# Designing a minibinder for a Cardinium ankyrin repeat protein

The target is an ankyrin repeat domain-containing protein from the Cardinium endosymbiont of Dermatophagoides farinae.

Target sequence: MKDNINSVNKDGNTCAHLAVMQLSPTYNPYALKEMLKAYPNDIDLNIKNNEGKAPLDIAKENGDSYVCAIIEEHQKQYPK

Starting binder: PSEIERRGAEARAIFERIRNSKAYSKVRKEGSPEYAFNYLRIQVRGEVRQRIERIGEVTEEDEREIMEEVDRILEEFRNQ

In silico complex, binder last:
Amino acid sequence: MKDNINSVNKDGNTCAHLAVMQLSPTYNPYALKEMLKAYPNDIDLNIKNNEGKAPLDIAKENGDSYVCAIIEEHQKQYPK
Amino acid sequence: PSEIERRGAEARAIFERIRNSKAYSKVRKEGSPEYAFNYLRIQVRGEVRQRIERIGEVTEEDEREIMEEVDRILEEFRNQ
Repeated sequence: MKDNINSVNKDGNTCAHLAVMQLSPTYNPYALKEMLKAYPNDIDLNIKNNEGKAPLDIAKENGDSYVCAIIEEHQKQYPK
Repeated sequence: PSEIERRGAEARAIFERIRNSKAYSKVRKEGSPEYAFNYLRIQVRGEVRQRIERIGEVTEEDEREIMEEVDRILEEFRNQ
């Protein structure tokens, strides 16, 4: 069965959204880095969840400069 | 035991911990089986890579073989 890295849960969150949710047990910047390494062209970091937020929006709200840098560097290497 | 065997045992331990975690339980309830497996795969692979980076003495060839063992563990679980 093929993976769909851009699939969403009931809240519209991709796995990338979950990785950047700082107050959630799913928070994991290393998992985010793994997603970007494994699916560099396929991952869509612009998908907005049911709150209208992409993963970068969440990282910015949290003031998470490390995660913001990870996402922004990826977007520079793989512009849409 | 060889470096690959030692790191493979560590990878299985990481897999079991994450598979039994509250985060994974939540993800399983909130998304499809495919979504949950994608989450699990990324989390386990990410943590294993983090451990490899912290060691700093793992060759690229050994890292590749360790990640292949991780993928075998995950695929066994998917097929159960």

All structures and binding changes here are computed by a model that assesses predicted interfaces; none is measured.

## 1. Candidate p.Arg41Lys

What happens to binding when the binder carries p.Arg41Lys? It is predicted to stay about level. Arg41, in the binder's third helix, forms a salt bridge with target Asp3 and a hydrogen bond with target Tyr39. Lysine only brushes target Met1 and Tyr39, so those bonds seem to add little. The starting binder remains the working design.

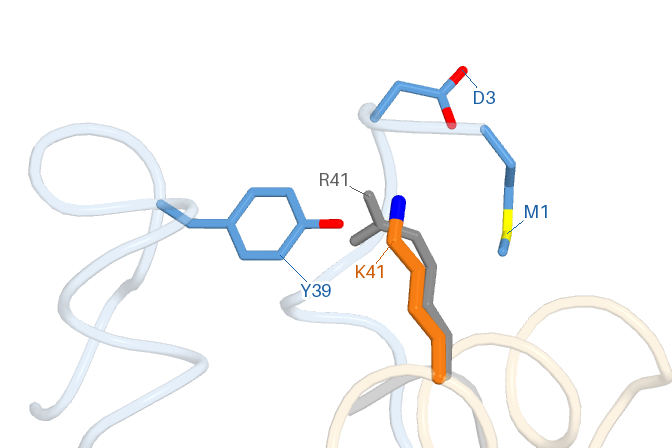
Substitution p.Arg41Lys, with the old side chain gray, the new one orange, and target Met1, Asp3 and Tyr39 blue. Throughout, dashed lines are the polar contacts of just the one model drawn; a bond that most other predictions lack is treated as absent in the text.

## 2. Candidate p.Gly31Ser

Is p.Gly31Ser expected to increase affinity? Yes, an increase is expected, and it joins the working design. This loop position grazes target Asn9 either way, so its own contacts offer no explanation. Elsewhere, binder Tyr39 and Ile42 reach target Cys15 and binder Glu47 hydrogen-bonds to target Asn28, while bonds to the target backbone at Asn4 and Lys10 disappear. Serine, less flexible than glycine, may reseat the adjoining helix.

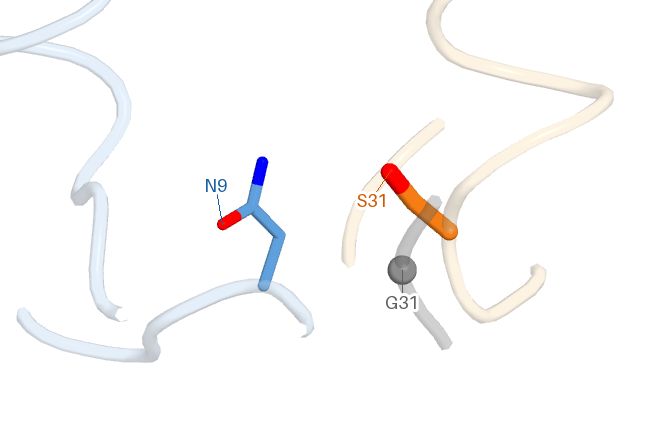
Substitution p.Gly31Ser beside target Asn9.

## 3. Candidate p.Ala23Trp + p.Gly46Leu + p.Gln50Tyr

If the working design acquires p.Ala23Trp + p.Gly46Leu + p.Gln50Tyr, which way does binding move? Sharply downward, the model predicts, and all three are dropped. Beforehand, binder Ala23 rests against target Pro25 and Thr26, Gly46 skims target Tyr30 and Glu34, and Gln50 leans on that same tyrosine. Afterward, the binder cannot be placed reliably. The larger side chains may crowd the interface, though none can be blamed individually.

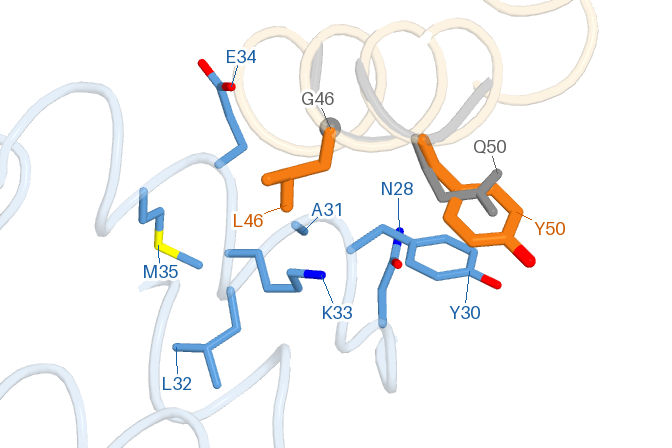
Substitutions p.Gly46Leu + p.Gln50Tyr laid onto the earlier pose, near target Tyr30, Ala31 and Glu34.

## 4. Candidate p.Gln43Leu

Is binding stronger or weaker with p.Gln43Leu? Weaker, by prediction, so glutamine stays. Binder Gln43 hydrogen-bonds to target Asn28, whereas leucine merely grazes Asn28 and Ala31. Binder Glu47 also loses its bond to Asn28, suggesting a cost to depriving this target loop residue of polar partners.

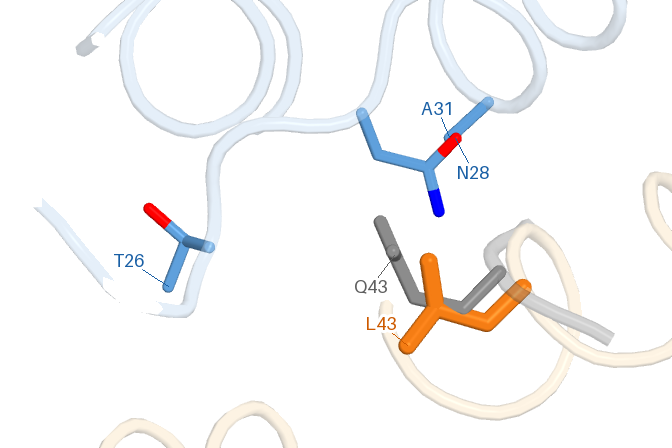
Substitution p.Gln43Leu with target Thr26, Asn28 and Ala31.

## 5. Candidate p.Arg49Asp

What's the verdict on p.Arg49Asp? Unfavorable, with much weaker predicted binding, so it is discarded. Binder Arg49, on the third helix, pairs with target Glu34 while lying against the like-charged Lys37. Aspartate reverses this, pairing with Lys37 but sitting near Glu34. Repulsion between the acids may contribute, and a new salt bridge from binder Glu63 to Lys37 does not compensate.

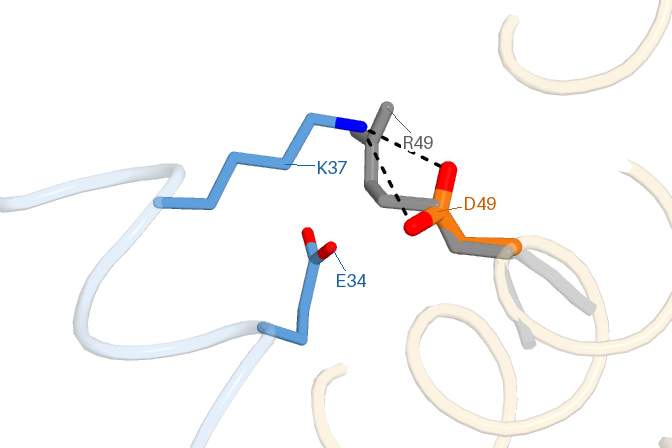
Substitution p.Arg49Asp near target Glu34 and Lys37.

## 6. Candidate p.Tyr35Phe + p.Arg45Met + p.Glu47Asp

How does binding respond to p.Tyr35Phe + p.Arg45Met + p.Glu47Asp? It is predicted to deteriorate, and the set is rejected. Phenylalanine fills tyrosine's site but cannot hydrogen-bond to the backbone of target Asn13 and Thr14. Methionine touches target Glu34 without arginine's salt bridge, while aspartate preserves the bond to target Asn28. Either polar loss could matter, but this candidate cannot separate them.

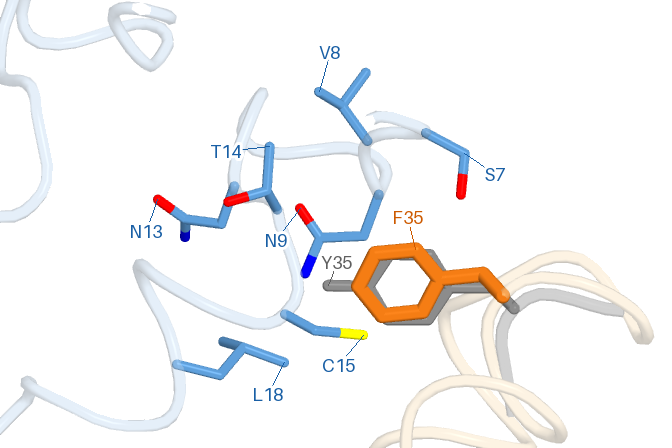
Substitution p.Tyr35Phe among target Ser7, Asn13, Thr14 and Leu18.

## 7. Candidate p.Asn38Leu

Should p.Asn38Leu raise affinity? Yes, a rise is predicted, and leucine is carried forward. Binder Asn38, on the third helix, lies against target Asp3. Leucine keeps that contact and adds target Ile5 and Cys15, while binder Arg41 recovers a salt bridge with Asp3. Covering those nonpolar side chains plausibly helps.

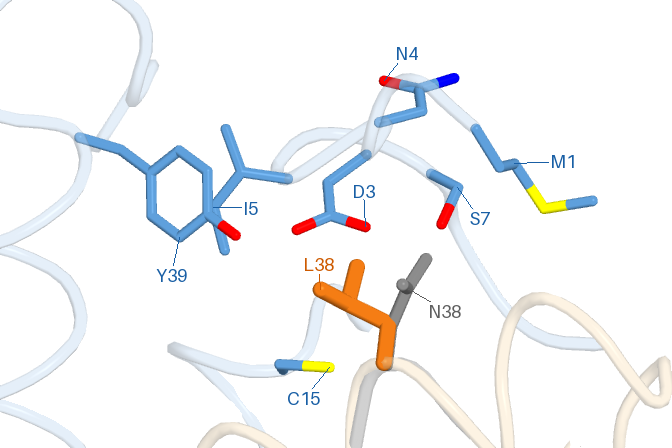
Substitution p.Asn38Leu with target Asp3, Ile5 and Cys15.

## 8. Candidate p.Arg45Asn

Where would p.Arg45Asn take binding? Downward, according to the model, so arginine remains. The shorter, neutral asparagine still touches target Glu34 but gives up arginine's salt bridge, and binder Glu47 loses its bond to target Asn28. Together with the earlier methionine candidate, this suggests that positive charge is useful here.

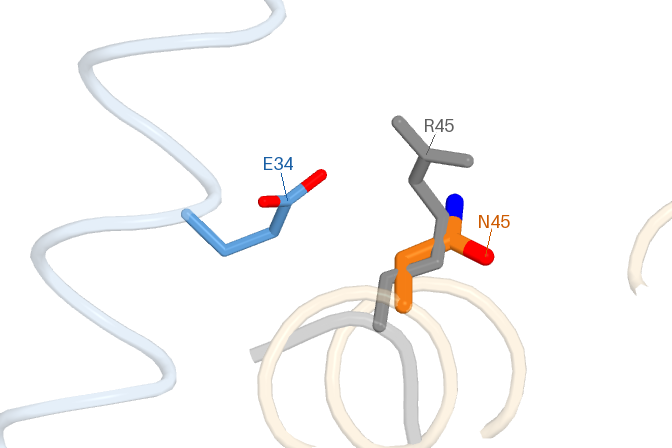
Substitution p.Arg45Asn beside target Glu34.

## 9. Candidate p.Ile42Gln

Stronger or weaker: which describes binding with p.Ile42Gln? Neither; it is predicted to be about equal, and the working design stands. Binder Ile42, midway along the third helix, meets target Cys15, Ala31 and Met35. Glutamine keeps only Met35, but a new hydrogen bond from binder Gln43 to the backbone of target Thr26 may offset the lost packing.

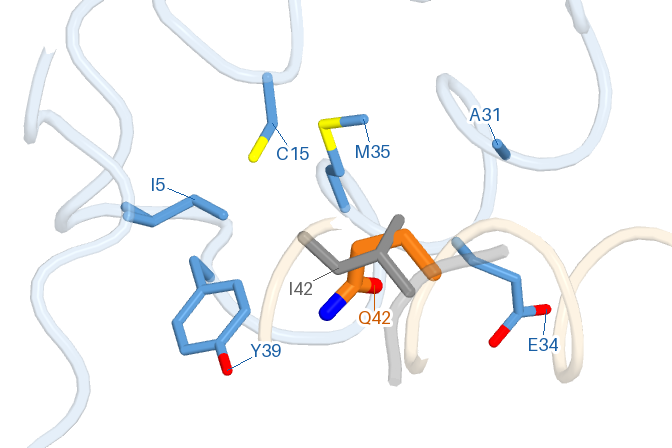
Substitution p.Ile42Gln with target Cys15, Ala31 and Met35.

## 10. Candidate p.Tyr35His

How does p.Tyr35His fare? Poorly, with far weaker modelled binding, so tyrosine stays. Binder Tyr35 nestles against target Ser7, Val8, Asn9, Cys15 and Leu18 and bonds to the backbone of Asn13 and Thr14. Histidine finds backbone bonds too, but loses Val8 and Leu18, and binder Ala23 shifts along the target. The smaller, more polar ring probably fills this site less well.

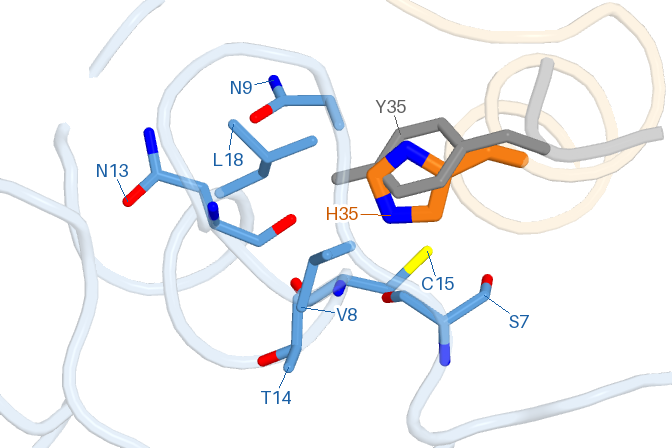
Substitution p.Tyr35His among target Ser7, Val8, Asn13, Cys15 and Leu18.

## 11. Candidate p.Arg49Phe

What becomes of binding with p.Arg49Phe? It is predicted to deteriorate greatly, and the candidate is set aside. Phenylalanine abandons target Glu34 and Lys37 for target Tyr30. Binder Tyr35 also loses target Cys15, and binder Glu47 its bond to target Asn28, so the rigid ring may disturb the wider fit.

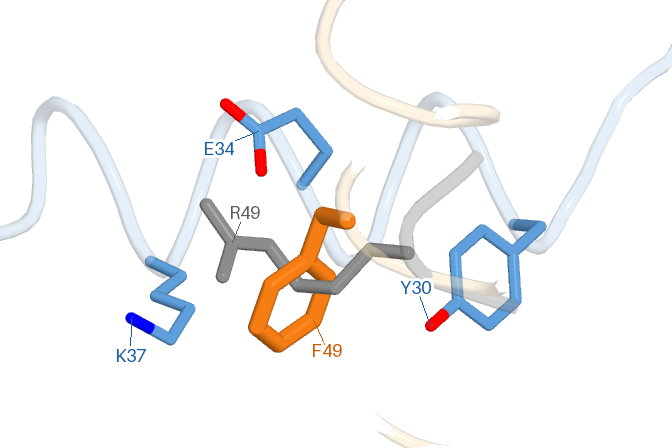
Substitution p.Arg49Phe with target Tyr30, Glu34 and Lys37.

## 12. Candidate p.Ile42Phe

Is higher affinity expected from p.Ile42Phe? Yes, a gain is expected, and the working design adopts it. Phenylalanine retains target Met35 and trades Cys15 and Ala31 for target Glu34, Ala38 and Tyr39. Its broad ring may cover this helix end better. Binder Gln43 and Glu47 also gain backbone hydrogen bonds to target Asn28, although binder Ala23 and Leu38 lose packing contacts.

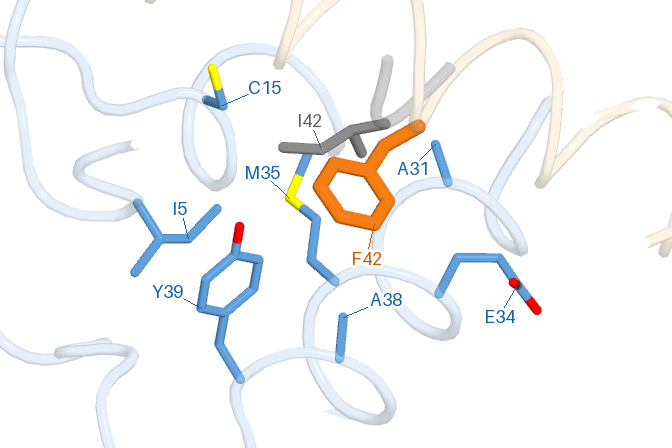
Substitution p.Ile42Phe with target Glu34, Met35, Ala38 and Tyr39.

## 13. Candidate p.Glu34Leu

If the binder takes on p.Glu34Leu, where does binding go? Probably nowhere; the prediction is roughly flat, and glutamate stays. Binder Glu34 rests on target Met1, while leucine only skims target Met1 through Asn4. Neither seems to contribute much in this pose.

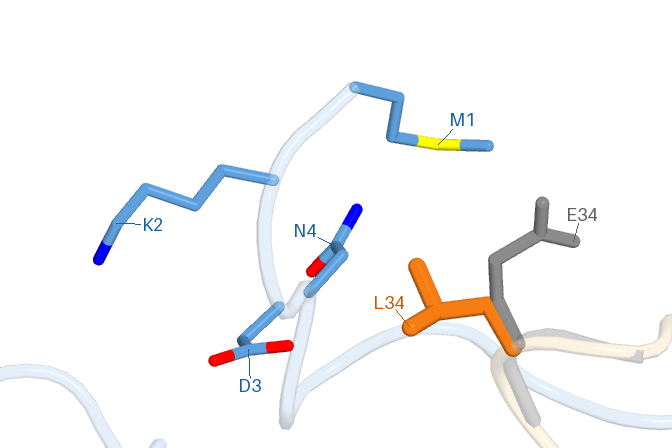
Substitution p.Glu34Leu near target Met1, Lys2, Asp3 and Asn4.

## 14. Candidate p.Gln43Leu

On the current working design, does p.Gln43Leu make binding stronger or weaker? Neither, the model suggests, and glutamine is retained. The side-chain hydrogen bond to target Asn28 vanishes again, but now the binder's backbone still bonds to that residue. This may explain why the same substitution costs less than before.

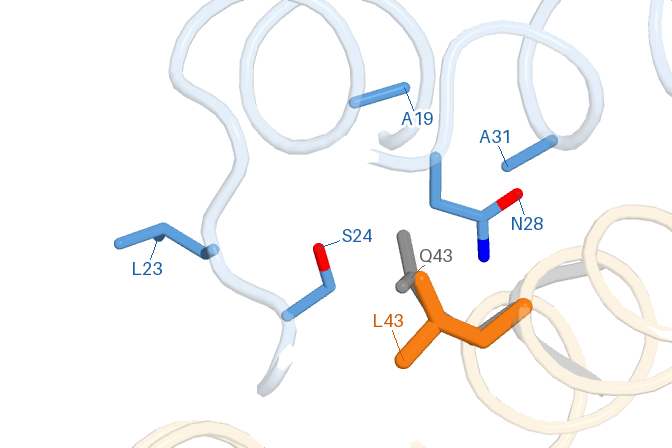
Substitution p.Gln43Leu with target Leu23, Asn28 and Ala31.

## 15. Candidate p.Ala13Glu + p.Tyr39Met + p.Arg49Ala

What's the judgment on p.Ala13Glu + p.Tyr39Met + p.Arg49Ala? Favorable: predicted binding improves, and all three are kept. Binder position 13 has no lasting target contact either way. Methionine exchanges tyrosine's packing against target Leu18 for glancing contacts with Cys15, Leu18 and Thr26. Alanine touches target Glu34, shedding both arginine's salt bridge and its closeness to the positive target Lys37. That bridge thus appears dispensable. Reduced repulsion might help, but no single substitution can take the credit.

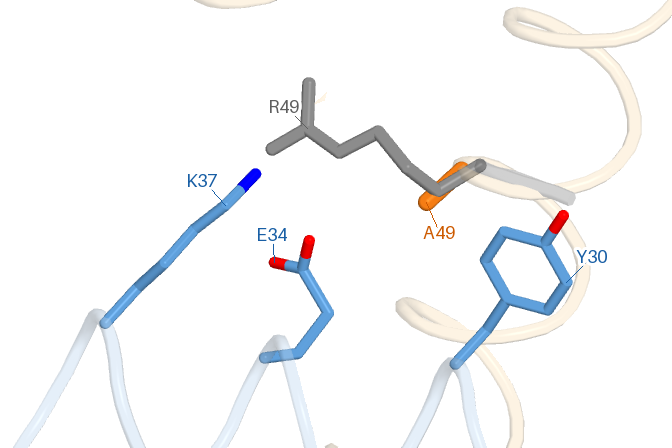
Substitution p.Arg49Ala with target Tyr30, Glu34 and Lys37.

## 16. Candidate p.Glu34Phe

What does p.Glu34Phe do to binding? Modelled binding declines, so it is not adopted. Binder Glu34 now lies against target Asp3 and Asn4 and hydrogen-bonds to the latter's backbone. Phenylalanine keeps the packing and removes a like-charge pairing, but loses that bond, while binder Leu38 and Arg78 let go of Asp3. These losses probably outweigh the relief.

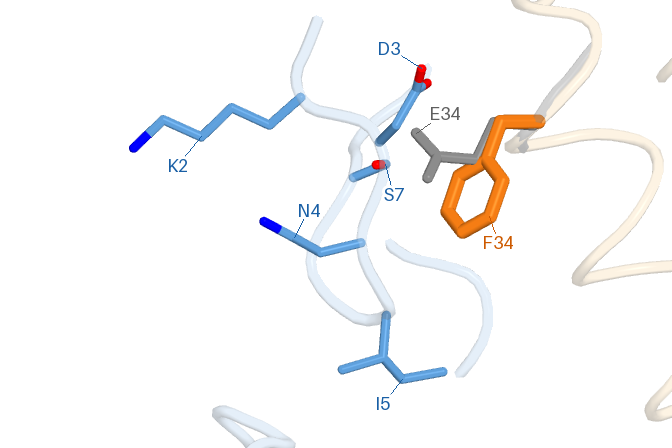
Substitution p.Glu34Phe beside target Asp3 and Asn4.

## The resulting design and what the target wants

The best design carries p.Ala13Glu + p.Gly31Ser + p.Asn38Leu + p.Tyr39Met + p.Ile42Phe + p.Arg49Ala. It is predicted to bind far better than the starting binder, with a confidently modelled interface.

Final sequence: PSEIERRGAEAREIFERIRNSKAYSKVRKESSPEYAFLMLRFQVRGEVAQRIERIGEVTEEDEREIMEEVDRILEEFRNQ

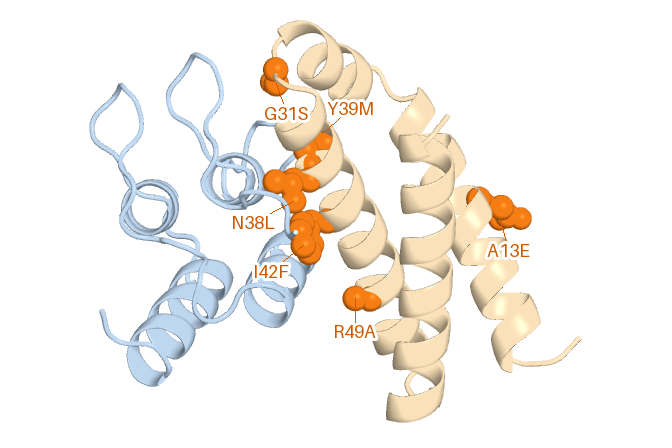
The final complex, with the target pale blue, the binder pale orange and the changed side chains as orange spheres.

The predictions favor an interface carried by the binder's third helix. They prefer tyrosine at 35, combining packing with a bond to the backbone of target Asn13, along with leucine at 38 against target Ile5 and phenylalanine at 42 over target Met35, Ala38 and Tyr39. Serine is preferred to glycine at 31 in the preceding loop.

Around this core, they favor arginine at 45 opposite target Glu34 and a hydrogen-bond partner for target Asn28, such as binder Gln43. Binder Glu34 and Arg78 hold target Asn4 and Asp3 in the final pose. Alanine is acceptable at 49, at least with its accompanying substitutions. The predictions argue against aspartate or phenylalanine at binder position 49, histidine at 35, phenylalanine at 34, losing the charge at 45, and enlarging 23, 46 and 50 together.